# Mutating a nanobody against a PLAT domain-containing protein

The target is a PLAT domain-containing protein from Percomorphaceae: MAEYNLEVTTGDMQYAGTWDHIYVTLFGTEGQSERTELDNFGPDFTTGTVRTYTLKTSLSLGKLLLVKVEKDPFLFSQDDEWYFSKIVVTTPEGDAILFPCYRWISRGELVALRGGKGLHEGF

The starting nanobody, numbered sequentially along its chain: QVQLQESGGGLVQPGGSLRLSCAASGFTFSLYNMRWYRQAPGEEREFVAFISYDGGSTNYADSVKGRFTISRDNGKNTLYLQMNSLKPEDTAVYFCVAGVSGRDGSWGQGTQVTVSS

Here is the predicted structure of the unmutated complex.
């Protein structure tokens, strides 16, 4: 079992949050995770918040390359937009990898974020 | 729990062929890259072949390139190694490996291949 810590940042502007379901898939040099819903107790994606999640895999994925994020509609929801700032993934090996997005995500949208580029990089 | 079981080893004459199988269970096989390694007596484990999770990419050690073919059947959770034109120097225990190579990967018990007249 390998554990990945995901730190998800929602934008700090009016109406940035979402009620939709958010799913993540991690892609590494040695494999990929199951598609996993980010769901903790309480509000998950509210304006200006940083929330943390644990994603488990059967084996290490190696070096992380890409994170896929999907925004699925809530069943009876209205129009729903999410300002997705970034996700930081901490690997079981202790490396923290930044995957920036910094844009509005519409319902039903899927984004693929590239990272791994010097993330233990200075400031 | 990750489990890997190799089979198909045996005694074969030089120039002969064998097909190794590795049955995988305890994880979603189609999500992970797979490798074959081998170890001759008194030697370190040696990389043999690599295949990506979807089978779209392969790579081989120079010593086996052109003679060995790695493949996988994700519907049967099985990894294969077709070994042709076998040589005495191919004599070793062959292991399948899931995930990151080396000590951190999940290894099978191995299957013995002996190439001798």
């Amino acid at each position: 079992m390998a554990e990945y810590n995901l730190e998800v940042t929602t934008g700090d502007m009016q109406y940035a949050g979402t009620w939709d379901h958010i799913y993540v898939t991690l892609f590494g040099t040695e494999g990929q995770s199951e598609r996993t819903e980010l769901d903790n107790f309480g509000p998950d994606f509210t304006t200006g918040t940083v929330r943390t999640y644990t994603l488990k895999t059967s084996l290490s994925l190696g070096k992380l390359l890409l994170v896929k994020v999907e925004k699925d509609p809530f069943l009876f929801s209205q129009d729903d937009e999410w300002y997705f700032s970034k996700i930081v993934v901490t690997t079981p090996e202790g490396d923290a990898i930044l995957f920036p997005c910094y844009r509005w995500i519409s319902r039903g949208e899927l984004v693929a974020l590239r990272g791994g580029k010097g993330l233990h990089e200075g400031f | 729990q990750v489990q890997l079981q190799e089979s198909g080893g045996g005694l074969v004459q030089p120039g002969g062929s064998l097909r190794l199988s590795c049955a995988a269970s305890g994880f979603t096989f189609s999500l992970y890259n797979m490798r074959w390694y081998r170890q001759a007596p008194g030697e370190e484990r040696e990389f043999v072949a690599f295949i990506s999770y979807d089978g779209g990419s392969t790579n081989y050690a120079d010593s086996v390139k052109g003679r060995f073919t790695i493949s996988r059947d994700n519907g049967k959770n099985t990894l294969y190694l077709q070994m042709n034109s076998l040589k005495p120097e191919d004599t070793a225990v062959y292991f399948c490996v899931a995930g990151v190579s080396g000590r951190d990967g999940s290894w099978g018990q191995g299957t013995q291949v002996t190439v001798s007249s």

Every structure and binding outcome here comes from computation, not measurement.

## CDR3 and neighbouring loops

Is Gly99→Ser likely to strengthen binding over the starting design, our first template?

Prediction: No, it is probably neutral. Gly99, in the binder's CDR3, only grazes target Glu30 and Leu59. Serine packs against Leu59 and hydrogen-bonds to the backbone of target Ser60, but the binder's Val100 loses its packing on Glu30. Gain and loss may cancel, and the template keeps glycine.

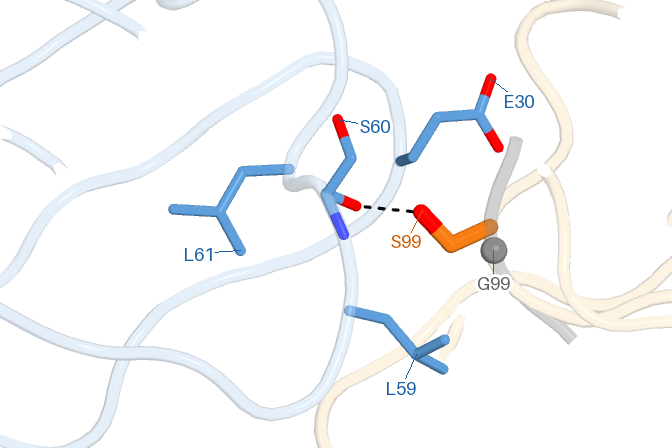
Gly99→Ser near target Glu30, Leu59 and Ser60, with the old side chain in gray, the new one in orange and target residues in blue. These views use one predicted model apiece and draw its polar contacts as dashes; the description keeps to bonds found in a majority of the models.

Does a mutant with Tyr32→Ala, Asp54→Ser and Gly99→Ala retain, exceed or fall short of the template's binding?

Prediction: It falls far short, with no reliable binding pose. In the template, CDR1's Tyr32 hydrogen-bonds to the backbone of target Ser58 and Leu59 and packs against Leu59, while CDR2's Asp54 makes no lasting contact. Losing the tyrosine is a plausible cause, though the mutations cannot be separated here.

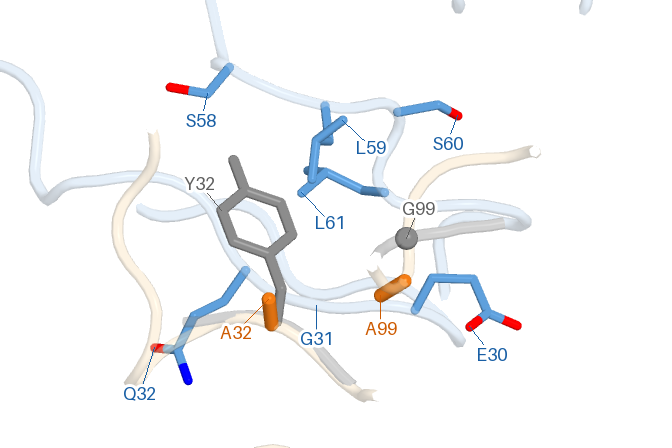
Tyr32→Ala and Gly99→Ala, overlaid on the template's pose near target Glu30, Ser58 and Leu59.

Does Ser106→Thr reduce the binder's predicted affinity?

Prediction: No, affinity seems steady. Serine and threonine at this CDR3 position both just brush target Leu59, so the extra methyl group apparently finds little to do. Ser106 stays.

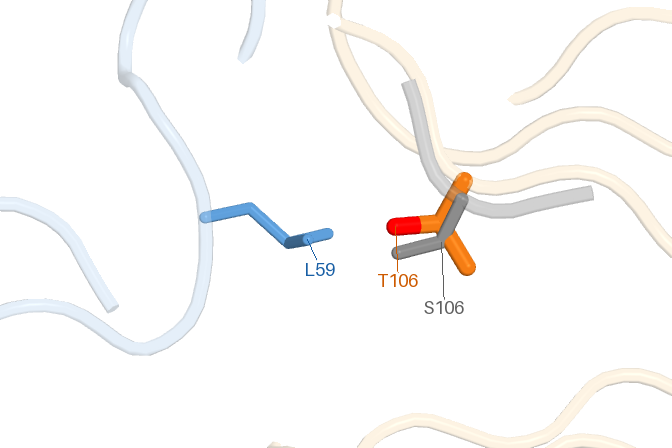
Ser106→Thr beside target Leu59.

Would Gly99→Leu make the binder better?

Prediction: Probably not; it looks much worse. The glycine lies close to target Glu30 and Leu59, and with leucine there the binder has no dependable pose. Since serine is tolerated, the likely problem is bulk in a tight space. The template is unchanged.

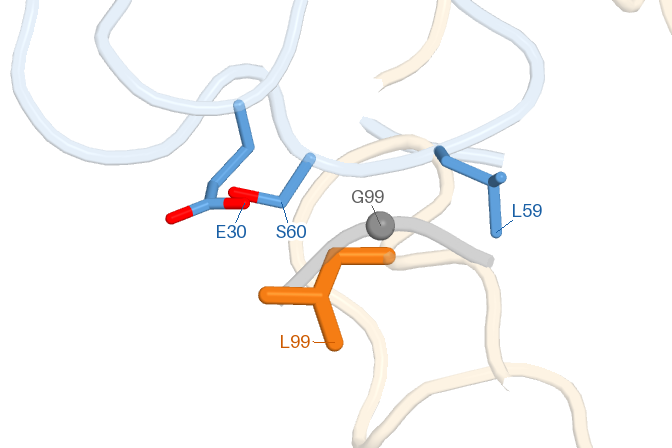
Gly99→Leu, overlaid on the template's pose near target Glu30, Leu59 and Ser60.

## CDR1 and the target's Glu30 loop

Does combining Phe27→His, Arg35→Tyr and Gly99→Glu lose or gain affinity relative to the template?

Prediction: It loses a great deal, and its placement is uncertain. In the template's CDR1, Phe27 packs against target Leu59 and Arg35 forms a salt bridge with target Glu30. Histidine is more polar than phenylalanine, tyrosine lacks arginine's charge, and Glu99 would put an acid near Glu30. Any of these could contribute.

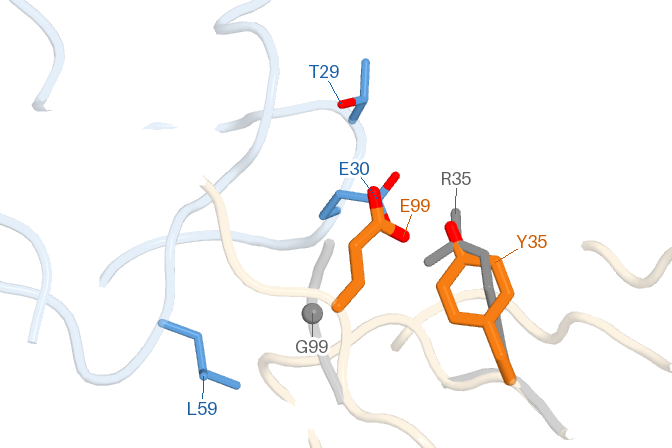
Arg35→Tyr and Gly99→Glu, overlaid on the template's pose near target Thr29, Glu30 and Leu59.

Is Tyr32→Ile likely to strengthen binding?

Prediction: No, it probably weakens it sharply, leaving no convincing pose. This mutant isolates position 32. Isoleucine is hydrophobic, but it has neither the flat ring that rests on target Leu59 nor a hydroxyl to offer the backbone of Ser58 and Leu59. Hydrophobicity alone seems insufficient, so Tyr32 stays.

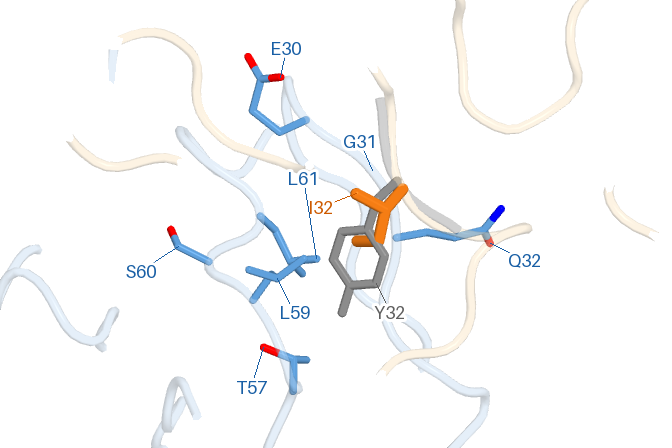
Tyr32→Ile among target Glu30, Gln32, Leu59 and Leu61.

Does the Arg35→Leu mutant retain, exceed or fall short of the template's binding?

Prediction: It falls well short, and no trustworthy pose emerges. Arginine's long, positively charged side chain pairs with the carboxylate of target Glu30. Leucine is shorter and nonpolar, and would presumably leave that charge without its partner. The template keeps Arg35.

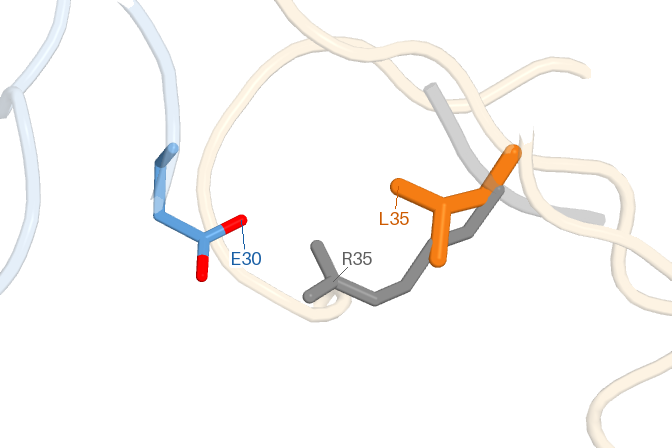
Arg35→Leu opposite target Glu30.

Do Tyr32→Val, Tyr53→Gly and Ser101→Leu together reduce predicted affinity?

Prediction: Yes, affinity seems to drop steeply, and the pose is unresolved. In the template, CDR2's Tyr53 only skims target Gln32, and CDR3's Ser101 has no consistent contact. Valine, like isoleucine, lacks Tyr32's ring and hydroxyl, which could be explanation enough. The other mutations' effects remain unknown.

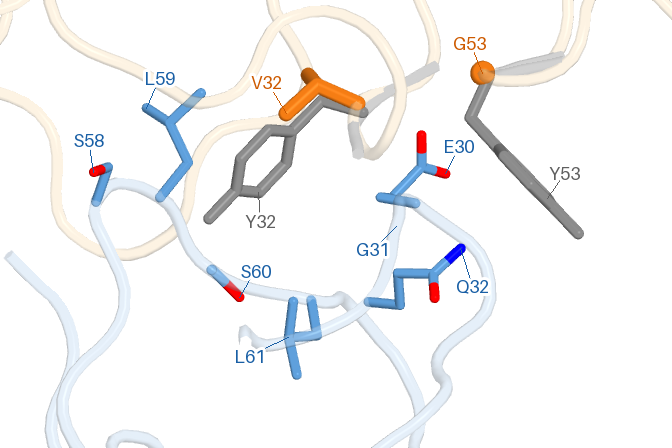
Tyr32→Val and Tyr53→Gly, overlaid on the template's pose near target Gln32, Ser58 and Leu59.

Would Phe27→Ser, Arg35→Lys and Val100→Glu make the binder better?

Prediction: Probably not; it looks far worse and has no clear pose. Serine removes the ring that packs against target Leu59. Lysine keeps a positive charge for target Glu30, but with less reach, while Glu100 puts a like charge where valine packed against Glu30. With all this changing at once, we cannot tell whether lysine alone could replace arginine.

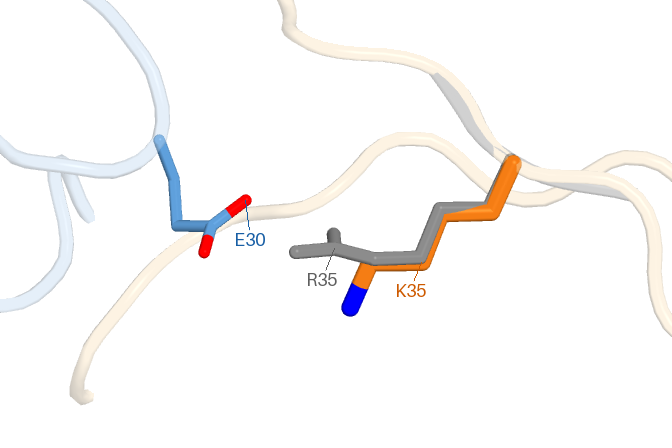
Arg35→Lys, overlaid on the template's pose opposite target Glu30.

Does Arg35→Tyr on its own lose or gain affinity?

Prediction: It loses affinity, though less drastically than the leucine mutant, and its pose is also uncertain. Tyrosine can donate a hydrogen bond but cannot reproduce the salt bridge with target Glu30. Both uncharged replacements do worse alone, which suggests the charge matters. Arg35 stays.

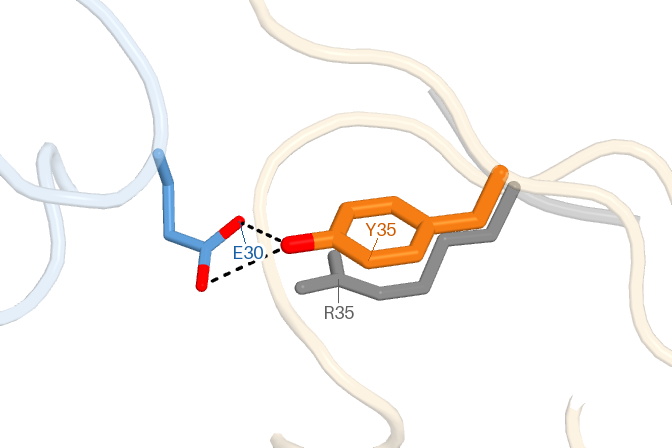
Arg35→Tyr opposite target Glu30.

## CDR1 and the target's Gln32–Glu34 stretch

Are Leu31→Ile, Tyr32→Ile and Gly99→Ala together likely to strengthen binding?

Prediction: No, they probably weaken it greatly, with no credible pose. The template's Leu31, in CDR1, makes a backbone-to-backbone hydrogen bond with target Gln32 and packs against Gln32 and Glu34. Isoleucine branches nearer the backbone and might disturb that fit, but Tyr32→Ile is very damaging by itself, so the other mutations need not be at fault.

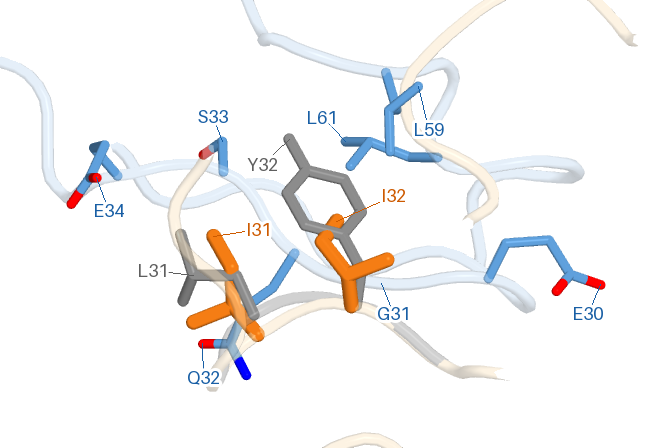
Leu31→Ile and Tyr32→Ile, overlaid on the template's pose near target Gln32, Glu34 and Leu59.

Does a mutant with Thr28→Ile, Leu31→Ile and Tyr32→Val retain, exceed or fall short of the template's binding?

Prediction: It falls far short, again without a settled pose. Thr28, in CDR1, hydrogen-bonds to target Glu34, which isoleucine's side chain cannot do. Tyr32 is also gone, so this mutant says little about positions 28 and 31 individually.

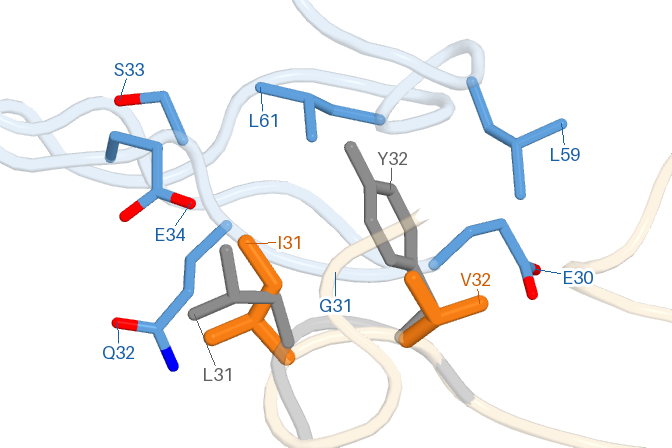
Leu31→Ile and Tyr32→Val, overlaid on the template's pose near target Gln32, Glu34 and Leu59.

Do Gly26→Val, Leu31→Asn and Val100→Asn together reduce predicted affinity?

Prediction: Yes, affinity seems to decrease, and the pose becomes doubtful. Gly26, in CDR1, makes only glancing contact with target Ser58. The asparagines replace nonpolar side chains that pack against target Gln32 and Glu34 (Leu31) and Glu30 (Val100). Poorer packing is a possible cause, but no single mutation can be blamed. The starting design remains the template.

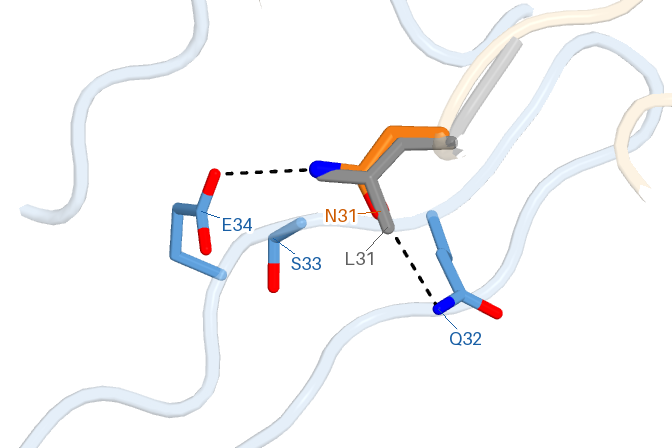
Leu31→Asn beside target Gln32, Ser33 and Glu34.

## Backbone contacts along CDR1 and CDR3

Would Asn33→Val make the binder better?

Prediction: Probably, yes. Asn33, in CDR1, hydrogen-bonds to the backbone of target Thr29, pairs backbone to backbone with Glu30 and packs against Glu30. Valine keeps both interactions with Glu30 and gives up the bond to Thr29, so these contacts do not explain the gain. Perhaps valine's preference for an extended backbone steadies the pairing, or it costs less to bury than an amide. This mutant becomes the template.

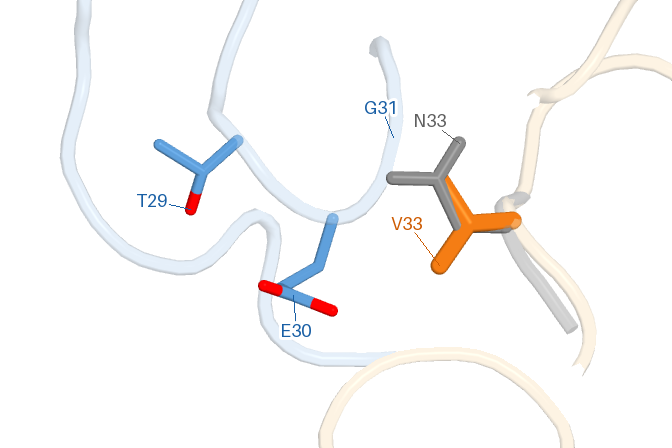
Asn33→Val beside target Thr29, Glu30 and Gly31.

Does combining Thr28→Arg, Val100→Pro and Asp104→Gly lose or gain affinity relative to this template?

Prediction: It gains a great deal. Where Thr28 made a hydrogen bond, arginine packs against target Glu34 and forms a salt bridge with it. Pro100 packs against target Glu30 and Ser60, as valine does in the template, and may stiffen CDR3. Asp104 had no stable contact, whereas Gly104 makes a backbone-to-backbone hydrogen bond with Ser60, perhaps because glycine lets the loop approach more closely. The credit belongs to the set, and all three mutations join the template.

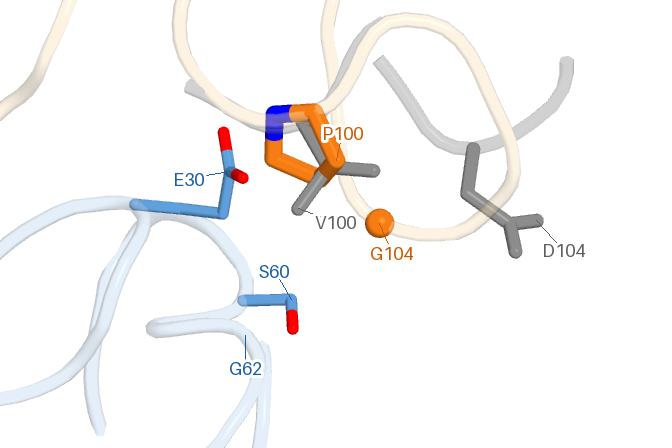
Val100→Pro and Asp104→Gly near target Glu30, Ser60 and Gly62.

Are Arg28→Thr, Val33→Asn and Gly104→Lys together likely to strengthen binding?

Prediction: No, they probably weaken it severely, and no reliable pose remains. Threonine cannot form the salt bridge with target Glu34, and asparagine undoes the favorable change beside Glu30. Lysine adds bulk where Gly104's backbone meets target Ser60. The starting design has a defined pose with Thr28 and Asn33, so Lys104 is a suspect, though it is not tested alone. The template stands.

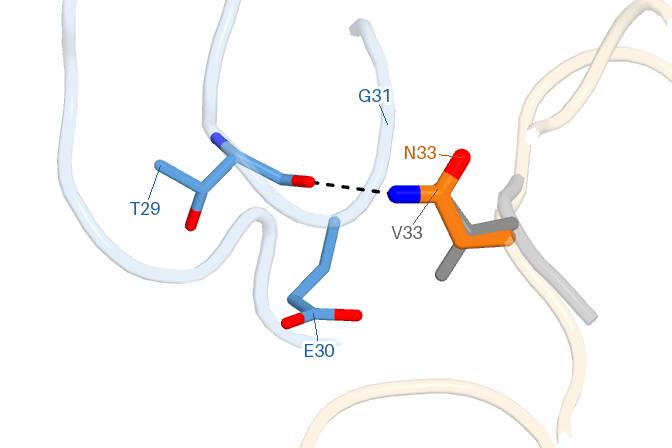
Val33→Asn beside target Thr29, Glu30 and Gly31.

## What this target wants from a binder

The best design carries Thr28→Arg, Asn33→Val, Val100→Pro and Asp104→Gly. It is predicted to bind far better than the starting nanobody, with a confidently modelled interface.

Its sequence: QVQLQESGGGLVQPGGSLRLSCAASGFRFSLYVMRWYRQAPGEEREFVAFISYDGGSTNYADSVKGRFTISRDNGKNTLYLQMNSLKPEDTAVYFCVAGPSGRGGSWGQGTQVTVSS

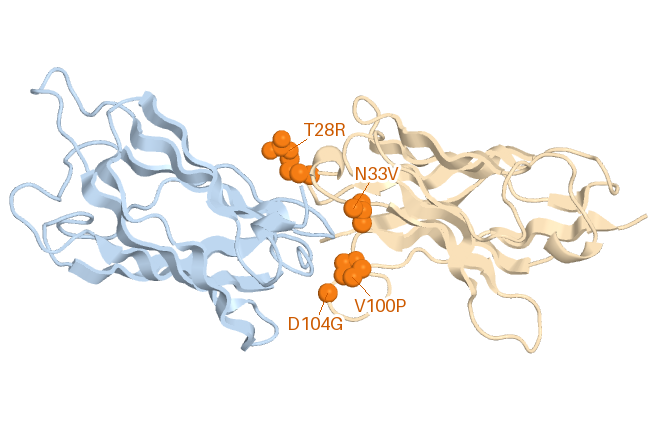
The final complex, with the target in pale blue, the binder in pale orange and side chains that differ from the start as orange spheres.

The predictions favor a binder that grips two loop segments of the target, Glu30–Glu34 and Ser58–Leu61, mainly through CDR1. On the acidic segment, they favor positive charges: Arg35 opposite Glu30 and, as part of a combined gain, Arg28 opposite Glu34. Between these, the binder's Leu31 and Val33 pair their backbones with target Gln32 and Glu30 while supplying nonpolar packing.

On the other segment, they favor an aromatic ring with a hydroxyl at binder position 32. Tyr32 bonds to the target backbone and, in the final design, packs against Leu59 and Leu61, with the binder's Phe27 and framework Val2 also covering Leu59. CDR3 seems best kept compact: glycine or serine at 99, Pro100 against target Glu30 and Ser60, and Gly104 at the Ser60 backbone, although the last two are supported only in combination.

The clearest predicted things to avoid are an aliphatic replacement for Tyr32, an uncharged residue in place of Arg35 and bulk at position 99.